# Mutating a minibinder against a DUF1934 domain-containing protein

Target, a DUF1934 domain-containing protein: MTRDVLISISGMQIAEDDSNSVEMITAGDYFLKNGNHYILYDEIQEDTGGVTRNTIKIRQSGLDIIKRGTSSVHMTFEKDKKNMSCYATPFGELMIGISTKDILIDEEEDRLKVRVAYSLDINYQHVSECNIVLDIHSKATADFRLLN

Starting binder: SKKIVKILYNMFKKIKNKKGDKEKDYLFIVKFGGKVYFYLITKDGKIEKLAVLDAKDIEAAKEYKEEMKKEKKDVIVVDLDLSNLI

A model of the two together, with the target as the first chain:
């Protein structure tokens, strides 16, 4: 895996009264440290110009998504476990529960693919069933397309 | 979704409003799951869905948000971005 990567994140969320899918493709940095994959990228909010710095840590046993910016959160995913974290708002903290059903990690020389299925709770109440696909490609070997 | 708005409302209900004897209406603007939810919760506890917009339609969401903030008078505005919860 090269240091410069293309990051594809897609997700489906199914709630009681709706369903939705989201997709993002961005550039970022990759490194390997102590057997763990680290993916770094920034998100710029178009309406405010605010920046959220993202760190994705992929371990053999799980996944951490760490977001730092106007609002910060640390989400931990571990198969068959529920992990709790806090999401800070201007009005207080929300308790975030992540019950991970499955994590599939597929590693290749120039590609890293992760599939996560989980349930999301907010303040101890079920909100949605979620599936995330994370797809990381070495930028030098990726099939480049226009970002649009 | 309506459930996230109810969770937020219950949290804010426990937190005292600004000074005053009477409850105010709440305008909830919540970005989650690729959507922007617009809900009004009246001081008598009635919940009204005003709109659900696609978060990808940035200008439409921005425009509607500004219109609702102008239209709904004497309300507490809760404008939260929960899109960080993947």
């Amino acid at each position: 895996m090269t240091r410069d990567v293309l990051i594809s994140i897609s997700g489906m969320q199914i709630a009681e009264d709706d369903s939705n899918s989201v997709e993002m493709i961005t550039a970022g940095d990759y490194f390997l440290k102590n057997g763990n994959h680290y993916i770094l990228y920034d998100e710029i909010q178009e309406d405010t110009g605010g920046v959220t710095r993202n760190t994705i840590k992929i371990r053999q046993s799980g996944l951490d998504i760490i977001k730092r910016g106007t609002s910060s959160v640390h989400m931990t995913f571990e198969k068959d476990k529920k992990n709790m974290s806090c999401y800070a708002t201007p009005f207080g903290e929300l308790m975030i529960g992540i019950s991970t059903k499955d994590i599939l990690i597929d590693e290749e020389e120039d590609r890293l693919k992760v599939r996560v299925a989980y349930s999301l709770d907010i303040n101890y109440q079920h909100v949605s069933e979620c599936n995330i696909v994370l797809d990381i490609h070495s930028k030098a070997t990726a099939d480049f397309r226009l970002l649009n | 979704s309506k459930k996230i708005v109810k969770i937020l409302y219950n949290m804010f209900k426990k937190i005292k409003n600004k000074k005053g004897d009477k409850e105010k209406d709440y305008l909830f603007i919540v970005k989650f799951g690729g959507k922007v939810y617009f809900y009004l919760i009246t001081k008598d506890g009635k919940i009204e869905k005003l709109a659900v917009l696609d978060a990808k339609d940035i200008e439409a969401a921005k425009e509607y948000k500004e219109e609702m903030k102008k239209e709904k008078k004497d309300v507490i505005v809760v404008d939260l971005d929960l899109s960080n919860l993947i």

All structures and binding effects described here are computed predictions rather than measurements.

## The first helix and the C-terminal tail

Round 1 mutates the binder with Ile7Val and Leu85Pro, and ranks far worse than the starting baseline. In the first helix, Val7 keeps target Ile122 but loses Asn123 and Gln125. In the tail, Pro85 trades target Tyr87 and Ile96 for Met75 and Tyr118, and the binder shifts. Shorter reach and proline's constrained backbone may both contribute.

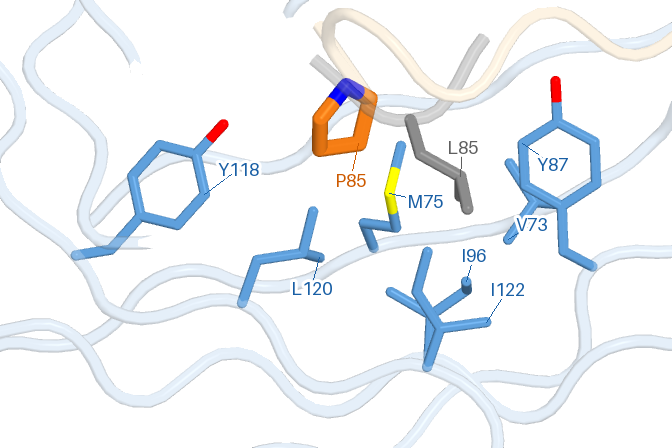
Leu85Pro near target Met75, Tyr87, Ile96 and Tyr118, with the old side chain gray, the new one orange and target residues blue. The close-ups each come from a single predicted structure, whose polar contacts are dashed; some don't hold up in repeat predictions, and the text doesn't count them.

Round 2, Phe12Met with Leu82Arg, is predicted to impair binding severely. In the baseline, helix residue Phe12 rests against target Phe91 and tail residue Leu82 against target Tyr87. The variant cannot be placed reliably, perhaps because it gives up an aromatic pairing and adds charge at a hydrophobic contact.

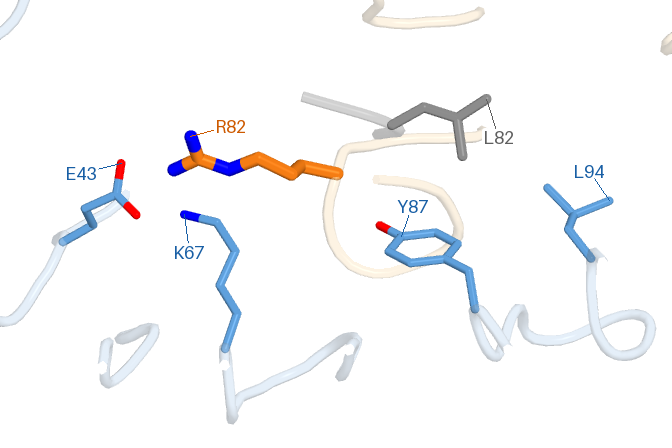
Leu82Arg overlaid on the baseline pose, near target Lys67, Tyr87 and Leu94.

Round 3 combines Phe32Leu and Leu82Glu and ranks far worse, leaving the binding mode uncertain. Phe32, on the binder's first strand, normally covers target Gln13, Leu120 and Val127. Leucine offers less surface there, while glutamate seems a poor replacement for leucine against the ring of target Tyr87.

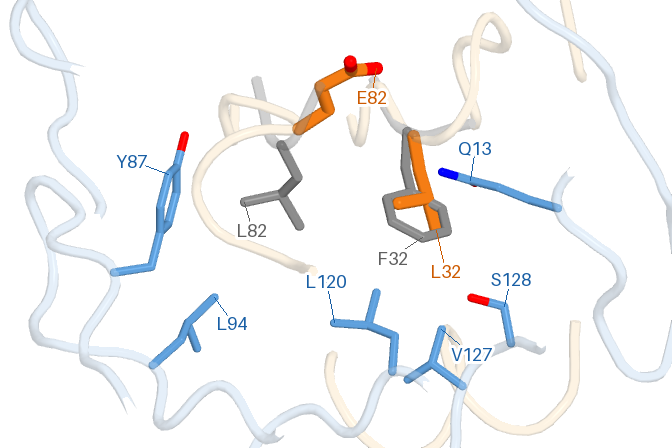
Phe32Leu and Leu82Glu overlaid on the baseline pose, with target Gln13, Tyr87, Leu120 and Val127.

In round 4, the helix mutations Lys3His and Met11Tyr rank worse. His3 touches target Ala15 and Val127 but lacks lysine's hydrogen bond to the target His126 backbone. Tyr11 keeps target Leu94 and adds hydrogen bonds to the backbone of Phe91 and Gly92. These gains apparently fail to offset the losses, which include binder contacts with target Asp18 and Thr89.

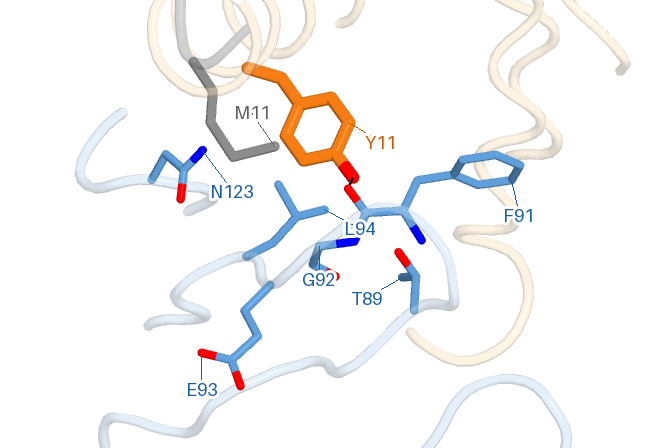
Met11Tyr beside target Phe91, Gly92 and Leu94.

## The first strand and the tail

Gly33Tyr and Leu82Tyr, in round 5, rank far worse and yield no dependable model of the complex. Binder Gly33, just past the first strand, only grazes target Gln13, Asn20 and Val22 in the baseline. A bulky ring may not fit that loop, or the space binder Leu82 occupies beside target Tyr87.

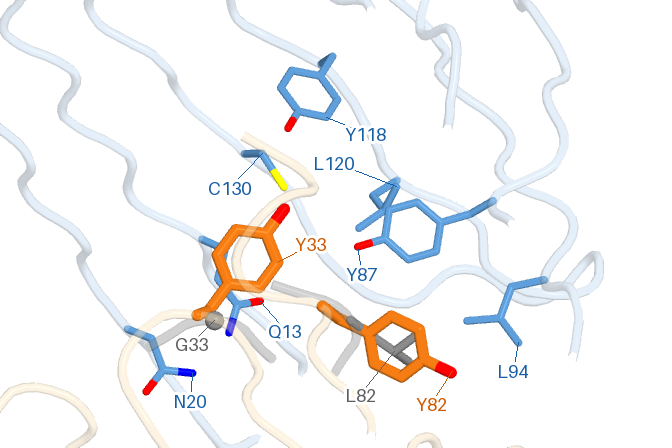
Gly33Tyr and Leu82Tyr with target Gln13, Asn20 and Tyr87.

Round 6 introduces Phe32Trp and Ile86Gln, which together are predicted to improve binding. Trp32 lays a larger ring on the same target residues, Gln13, Leu120 and Val127. Gln86 hydrogen-bonds to target Gln13, replacing isoleucine's packing against target Ile65 and Ile132 and its backbone bond to Tyr118. Either broader aromatic cover or the new polar contact could explain the gain. Both mutations enter the baseline.

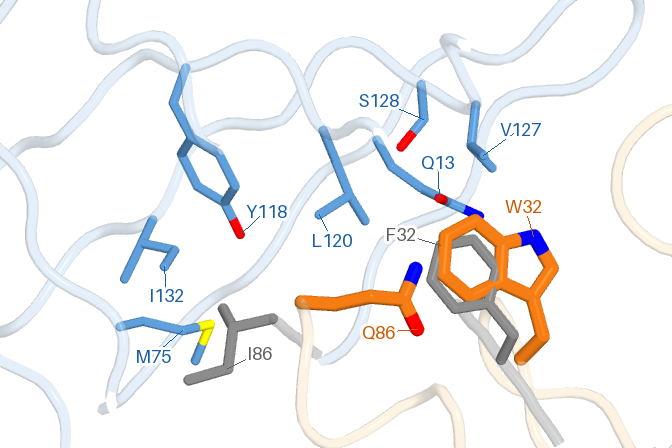
Phe32Trp and Ile86Gln among target Gln13, Tyr118, Leu120, Val127 and Ile132.

Round 7, Lys31Arg with Leu85Gly, ranks far worse than this new baseline and has no trustworthy placement. Before mutation, binder Lys31 forms a salt bridge with target Asp47, and binder Leu85 nestles among target Val73, Tyr87, Ile96, Leu120 and Ile122. Arginine preserves the charge, so emptying that hydrophobic pocket is the likelier cause, though the pair does not isolate it.

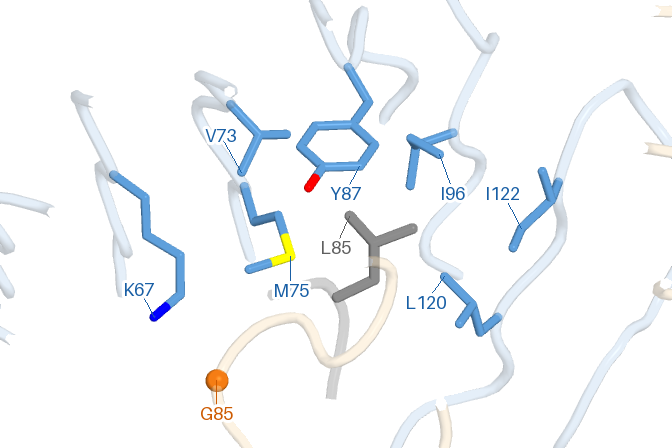
Leu85Gly overlaid on the baseline pose, amid target Val73, Tyr87, Ile96, Leu120 and Ile122.

With Trp32His and Val77Leu, round 8 is predicted to impair binding greatly, and its geometry is unresolved. Histidine is smaller and more polar than tryptophan, probably a poorer cover for target Leu120 and Val127. Val77, on the binder's fourth strand, hardly reaches target Phe91, so any effect there may act through the binder's fold.

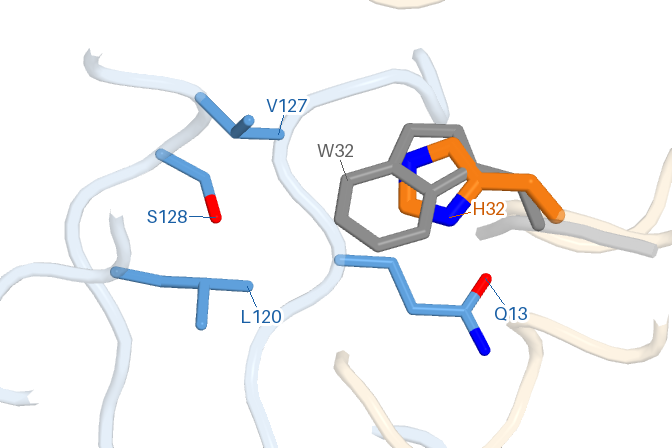
Trp32His facing target Gln13, Leu120 and Val127.

## The fourth strand, tail and neighboring helix

Round 9 pairs Leu82His with Gln86Ala and ranks far worse, with no convincing arrangement on the target. Alanine cannot make glutamine's side-chain hydrogen bond to target Gln13, and histidine brings polarity to where leucine meets target Tyr87. Either change could loosen the tail.

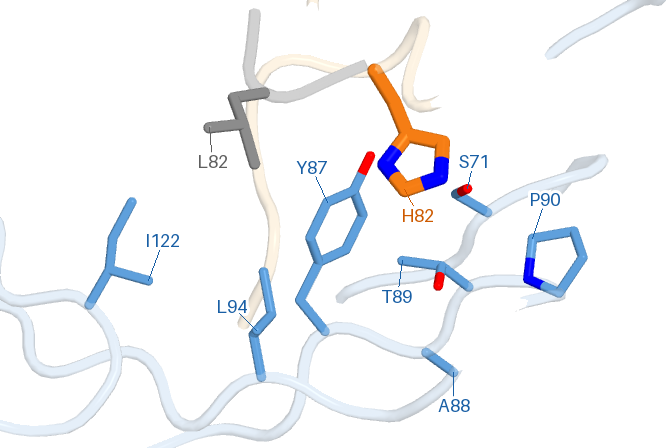
Leu82His overlaid on the baseline pose, near target Tyr87, Thr89 and Leu94.

In round 10, Ile7Lys and Asp81Gln rank far worse, and the new contacts cannot be read with confidence. Lysine puts a charge where binder Ile7 leans on target Ile122, a plausible mismatch. Binder Asp81 bonds to target Tyr87 through its backbone, which glutamine could in principle still do.

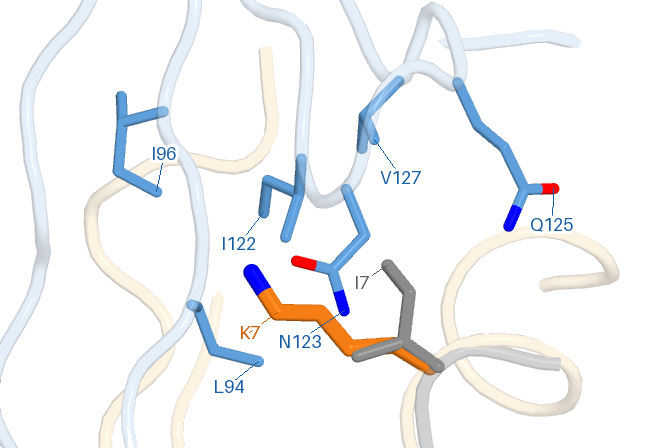
Ile7Lys overlaid on the baseline pose, near target Leu94, Ile122 and Asn123.

Asp79Leu and Leu82Val, in round 11, are predicted to impair binding sharply. No reliable complex emerges. Binder Asp79 makes only glancing contact with target Phe91 in the baseline, which says little about its role. At binder position 82, the shorter, branched valine may fit less well against target Tyr87 or alter the tail's shape.

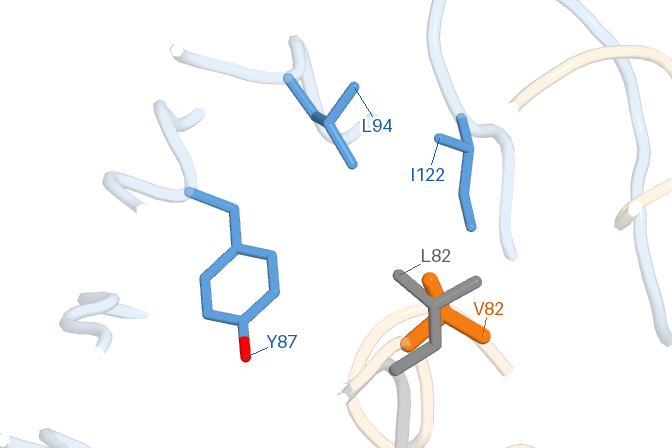
Leu82Val overlaid on the baseline pose, with target Tyr87, Leu94 and Ile122.

Round 12 brings Lys14Gln and Asp81Asn, and the design ranks better. Helix residue Lys14 has no consistent partner, whereas Gln14 hydrogen-bonds to the backbone of target Glu93. Asn81 retains the backbone bond to target Tyr87 while shedding a negative charge. The helix also gains contacts with target Phe91, Gly92 and Asn123, while binder Leu80 and Leu82 leave target Thr89 and Tyr87. Closer helix engagement may explain the gain, but neither mutation is tested alone. Both carry forward into the baseline.

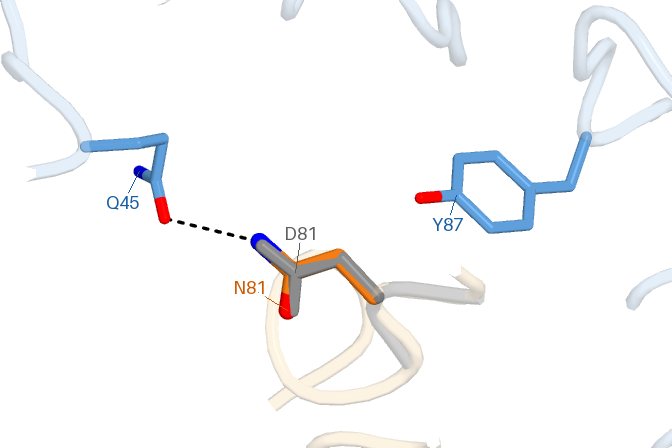
Asp81Asn beside target Gln45 and Tyr87.

## Around target Gln13 and Asp47

Round 13, Trp32Phe with Asp54Pro, ranks far worse. Phe32 keeps target Val127 but exchanges Leu120 for Gln13 and Ala15. The binder moves, and its Lys31 loses the salt bridge to target Asp47. Position 54 has no lasting target contact in either form, but proline could distort the binder's third strand, so the smaller ring cannot take all the blame.

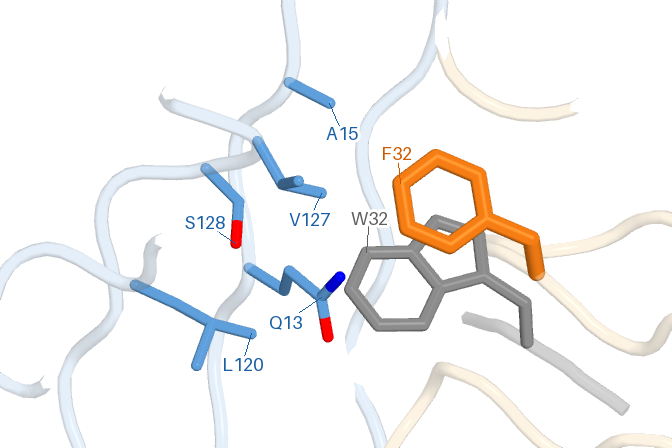
Trp32Phe with target Gln13, Ala15, Leu120 and Val127.

For Lys62Met and Gln86Glu, in round 14, the prediction is greatly impaired binding with no settled orientation. Lys62, on the binder's second helix, ordinarily bonds to the backbone of target Glu46 and lies against Asp47. Methionine removes a positive charge from that acidic loop. Glutamate adds negative charge beside the binder's terminal carboxylate, which may disturb the contact with target Gln13.

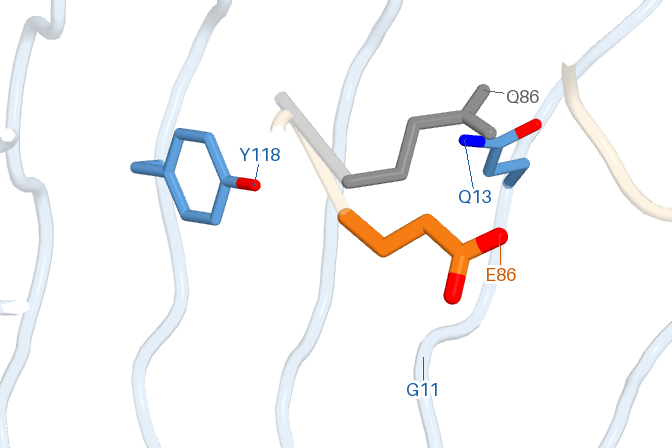
Gln86Glu near target Gly11, Gln13 and Tyr118.

## Around target Phe91 and Tyr87

Round 15 makes Met11Leu and Asn84Asp, leaving the ranking essentially unchanged and the baseline in place. Leu11 holds target Gly92 and Leu94 but loses Phe91. Asp84 preserves asparagine's packing against target Lys67 and Tyr87 and its hydrogen bond to Tyr87. Attraction to target Lys67 might balance repulsion from nearby target Glu43.

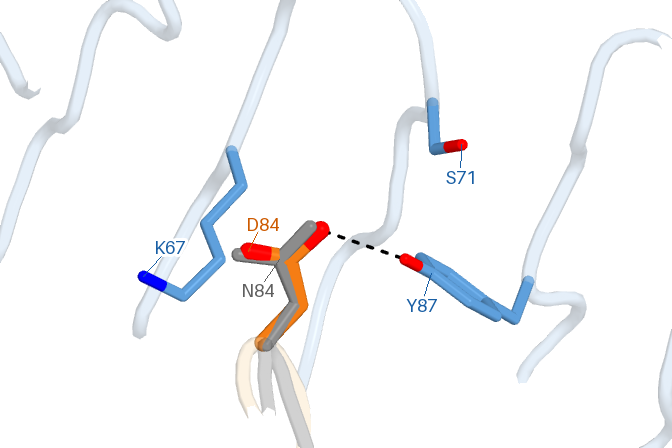
Asn84Asp beside target Lys67, Ser71 and Tyr87.

Ile15Phe and Gly33Ala rank worse in round 16. Phe15 meets target Phe91 just as isoleucine does, and Ala33 keeps glycine's backbone hydrogen bond to target Asn20. The contacts do not explain the decline.

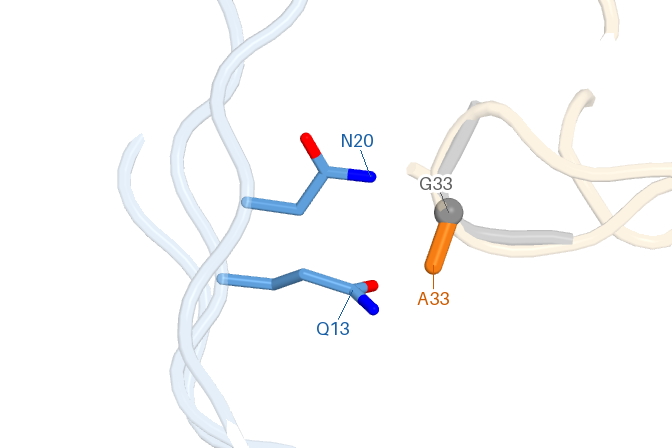
Gly33Ala next to target Gln13 and Asn20.

Round 17 couples Val78Met with Asn84Asp and is predicted to impair binding. Met78 retains valine's contact with target Phe91, Asp84 again sits near the like charge of target Glu43, and binder Ile58 loses target Asp47. Comparison with round 15 casts suspicion on the longer, more flexible methionine, although Met11Leu could have masked a cost of Asp84 there.

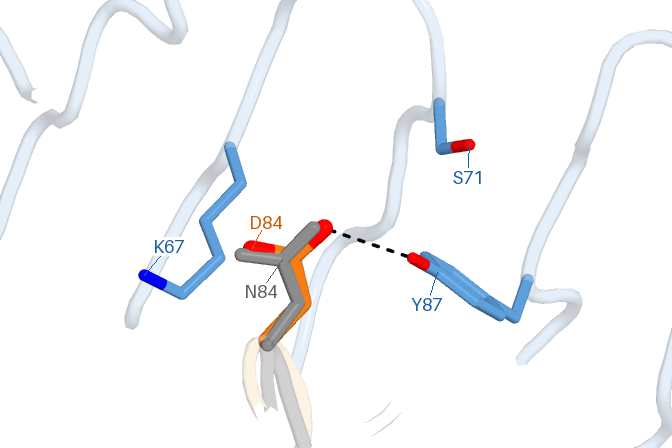
Asn84Asp with target Lys67, Ser71 and Tyr87.

In round 18, Leu85Glu and Gln86His rank far worse, and the binder's position becomes uncertain. Keeping the tail in place would bury glutamate in the hydrophobic pocket around target Val73, Tyr87 and Ile96, probably at a high cost in lost hydration. Histidine may also upset the contact with target Gln13.

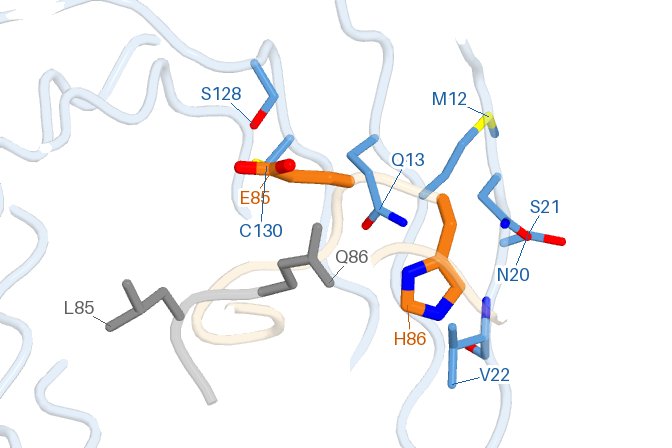
Leu85Glu and Gln86His overlaid on the baseline pose, with target Gln13, Asn20 and Val22.

Round 19, Ile15Val with Leu85Ala, is predicted to impair binding heavily and gives no credible docking geometry. Both side chains stay nonpolar but shrink, offering less to target Phe91 and to the pocket beside target Tyr87, respectively. This suggests that size matters as well as hydrophobicity.

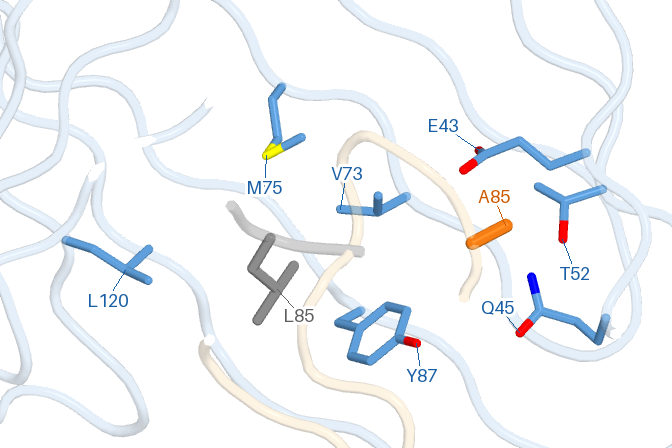
Leu85Ala overlaid on the baseline pose, near target Val73, Met75, Tyr87 and Leu120.

## The whole interface

The best design comes from round 12. It carries Lys14Gln, Phe32Trp, Asp81Asn and Ile86Gln, ranks better than the start, and has a confidently predicted interface.

Final binder: SKKIVKILYNMFKQIKNKKGDKEKDYLFIVKWGGKVYFYLITKDGKIEKLAVLDAKDIEAAKEYKEEMKKEKKDVIVVDLNLSNLQ

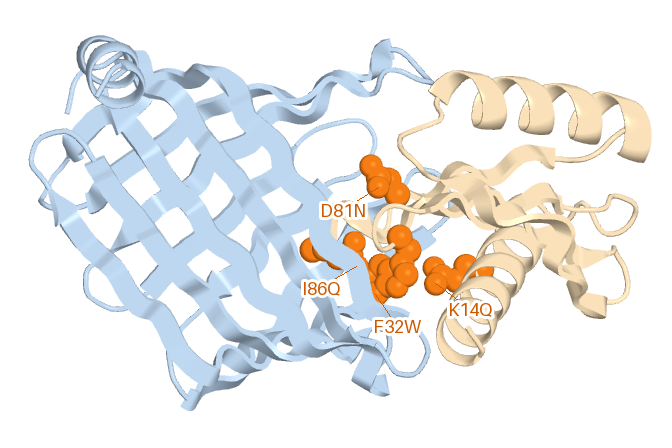
The final complex, with the target pale blue, the binder pale orange and side chains that differ from the start as orange spheres.

The predictions favor well-filled hydrophobic contacts bordered by polar ones, though paired mutations make each positional preference an inference. Binder Leu85 fills the pocket of target Val73, Tyr87, Ile96, Leu120 and Ile122, and a large aromatic at binder position 32 covers target Leu120 and Val127. Nonpolar side chains at binder positions 7, 11, 15 and 78 spread over target Phe91, Leu94 and Ile122.

Around this core, the favored binder has neutral amides at 14, 81 and 86, and lysines at 31, 35 and 62 facing the acidic target residues Asp18, Glu46 and Asp47. It also keeps Gly33 and Leu82. Every variant replacing Leu82 ranks far worse, even though its contact with target Tyr87 is absent from the best design, which hints at a role in shaping the tail. The predictions argue against shrinking or charging binder position 85, smaller side chains at 32, charge at 7, added bulk at 33, and proline in the tail or third strand.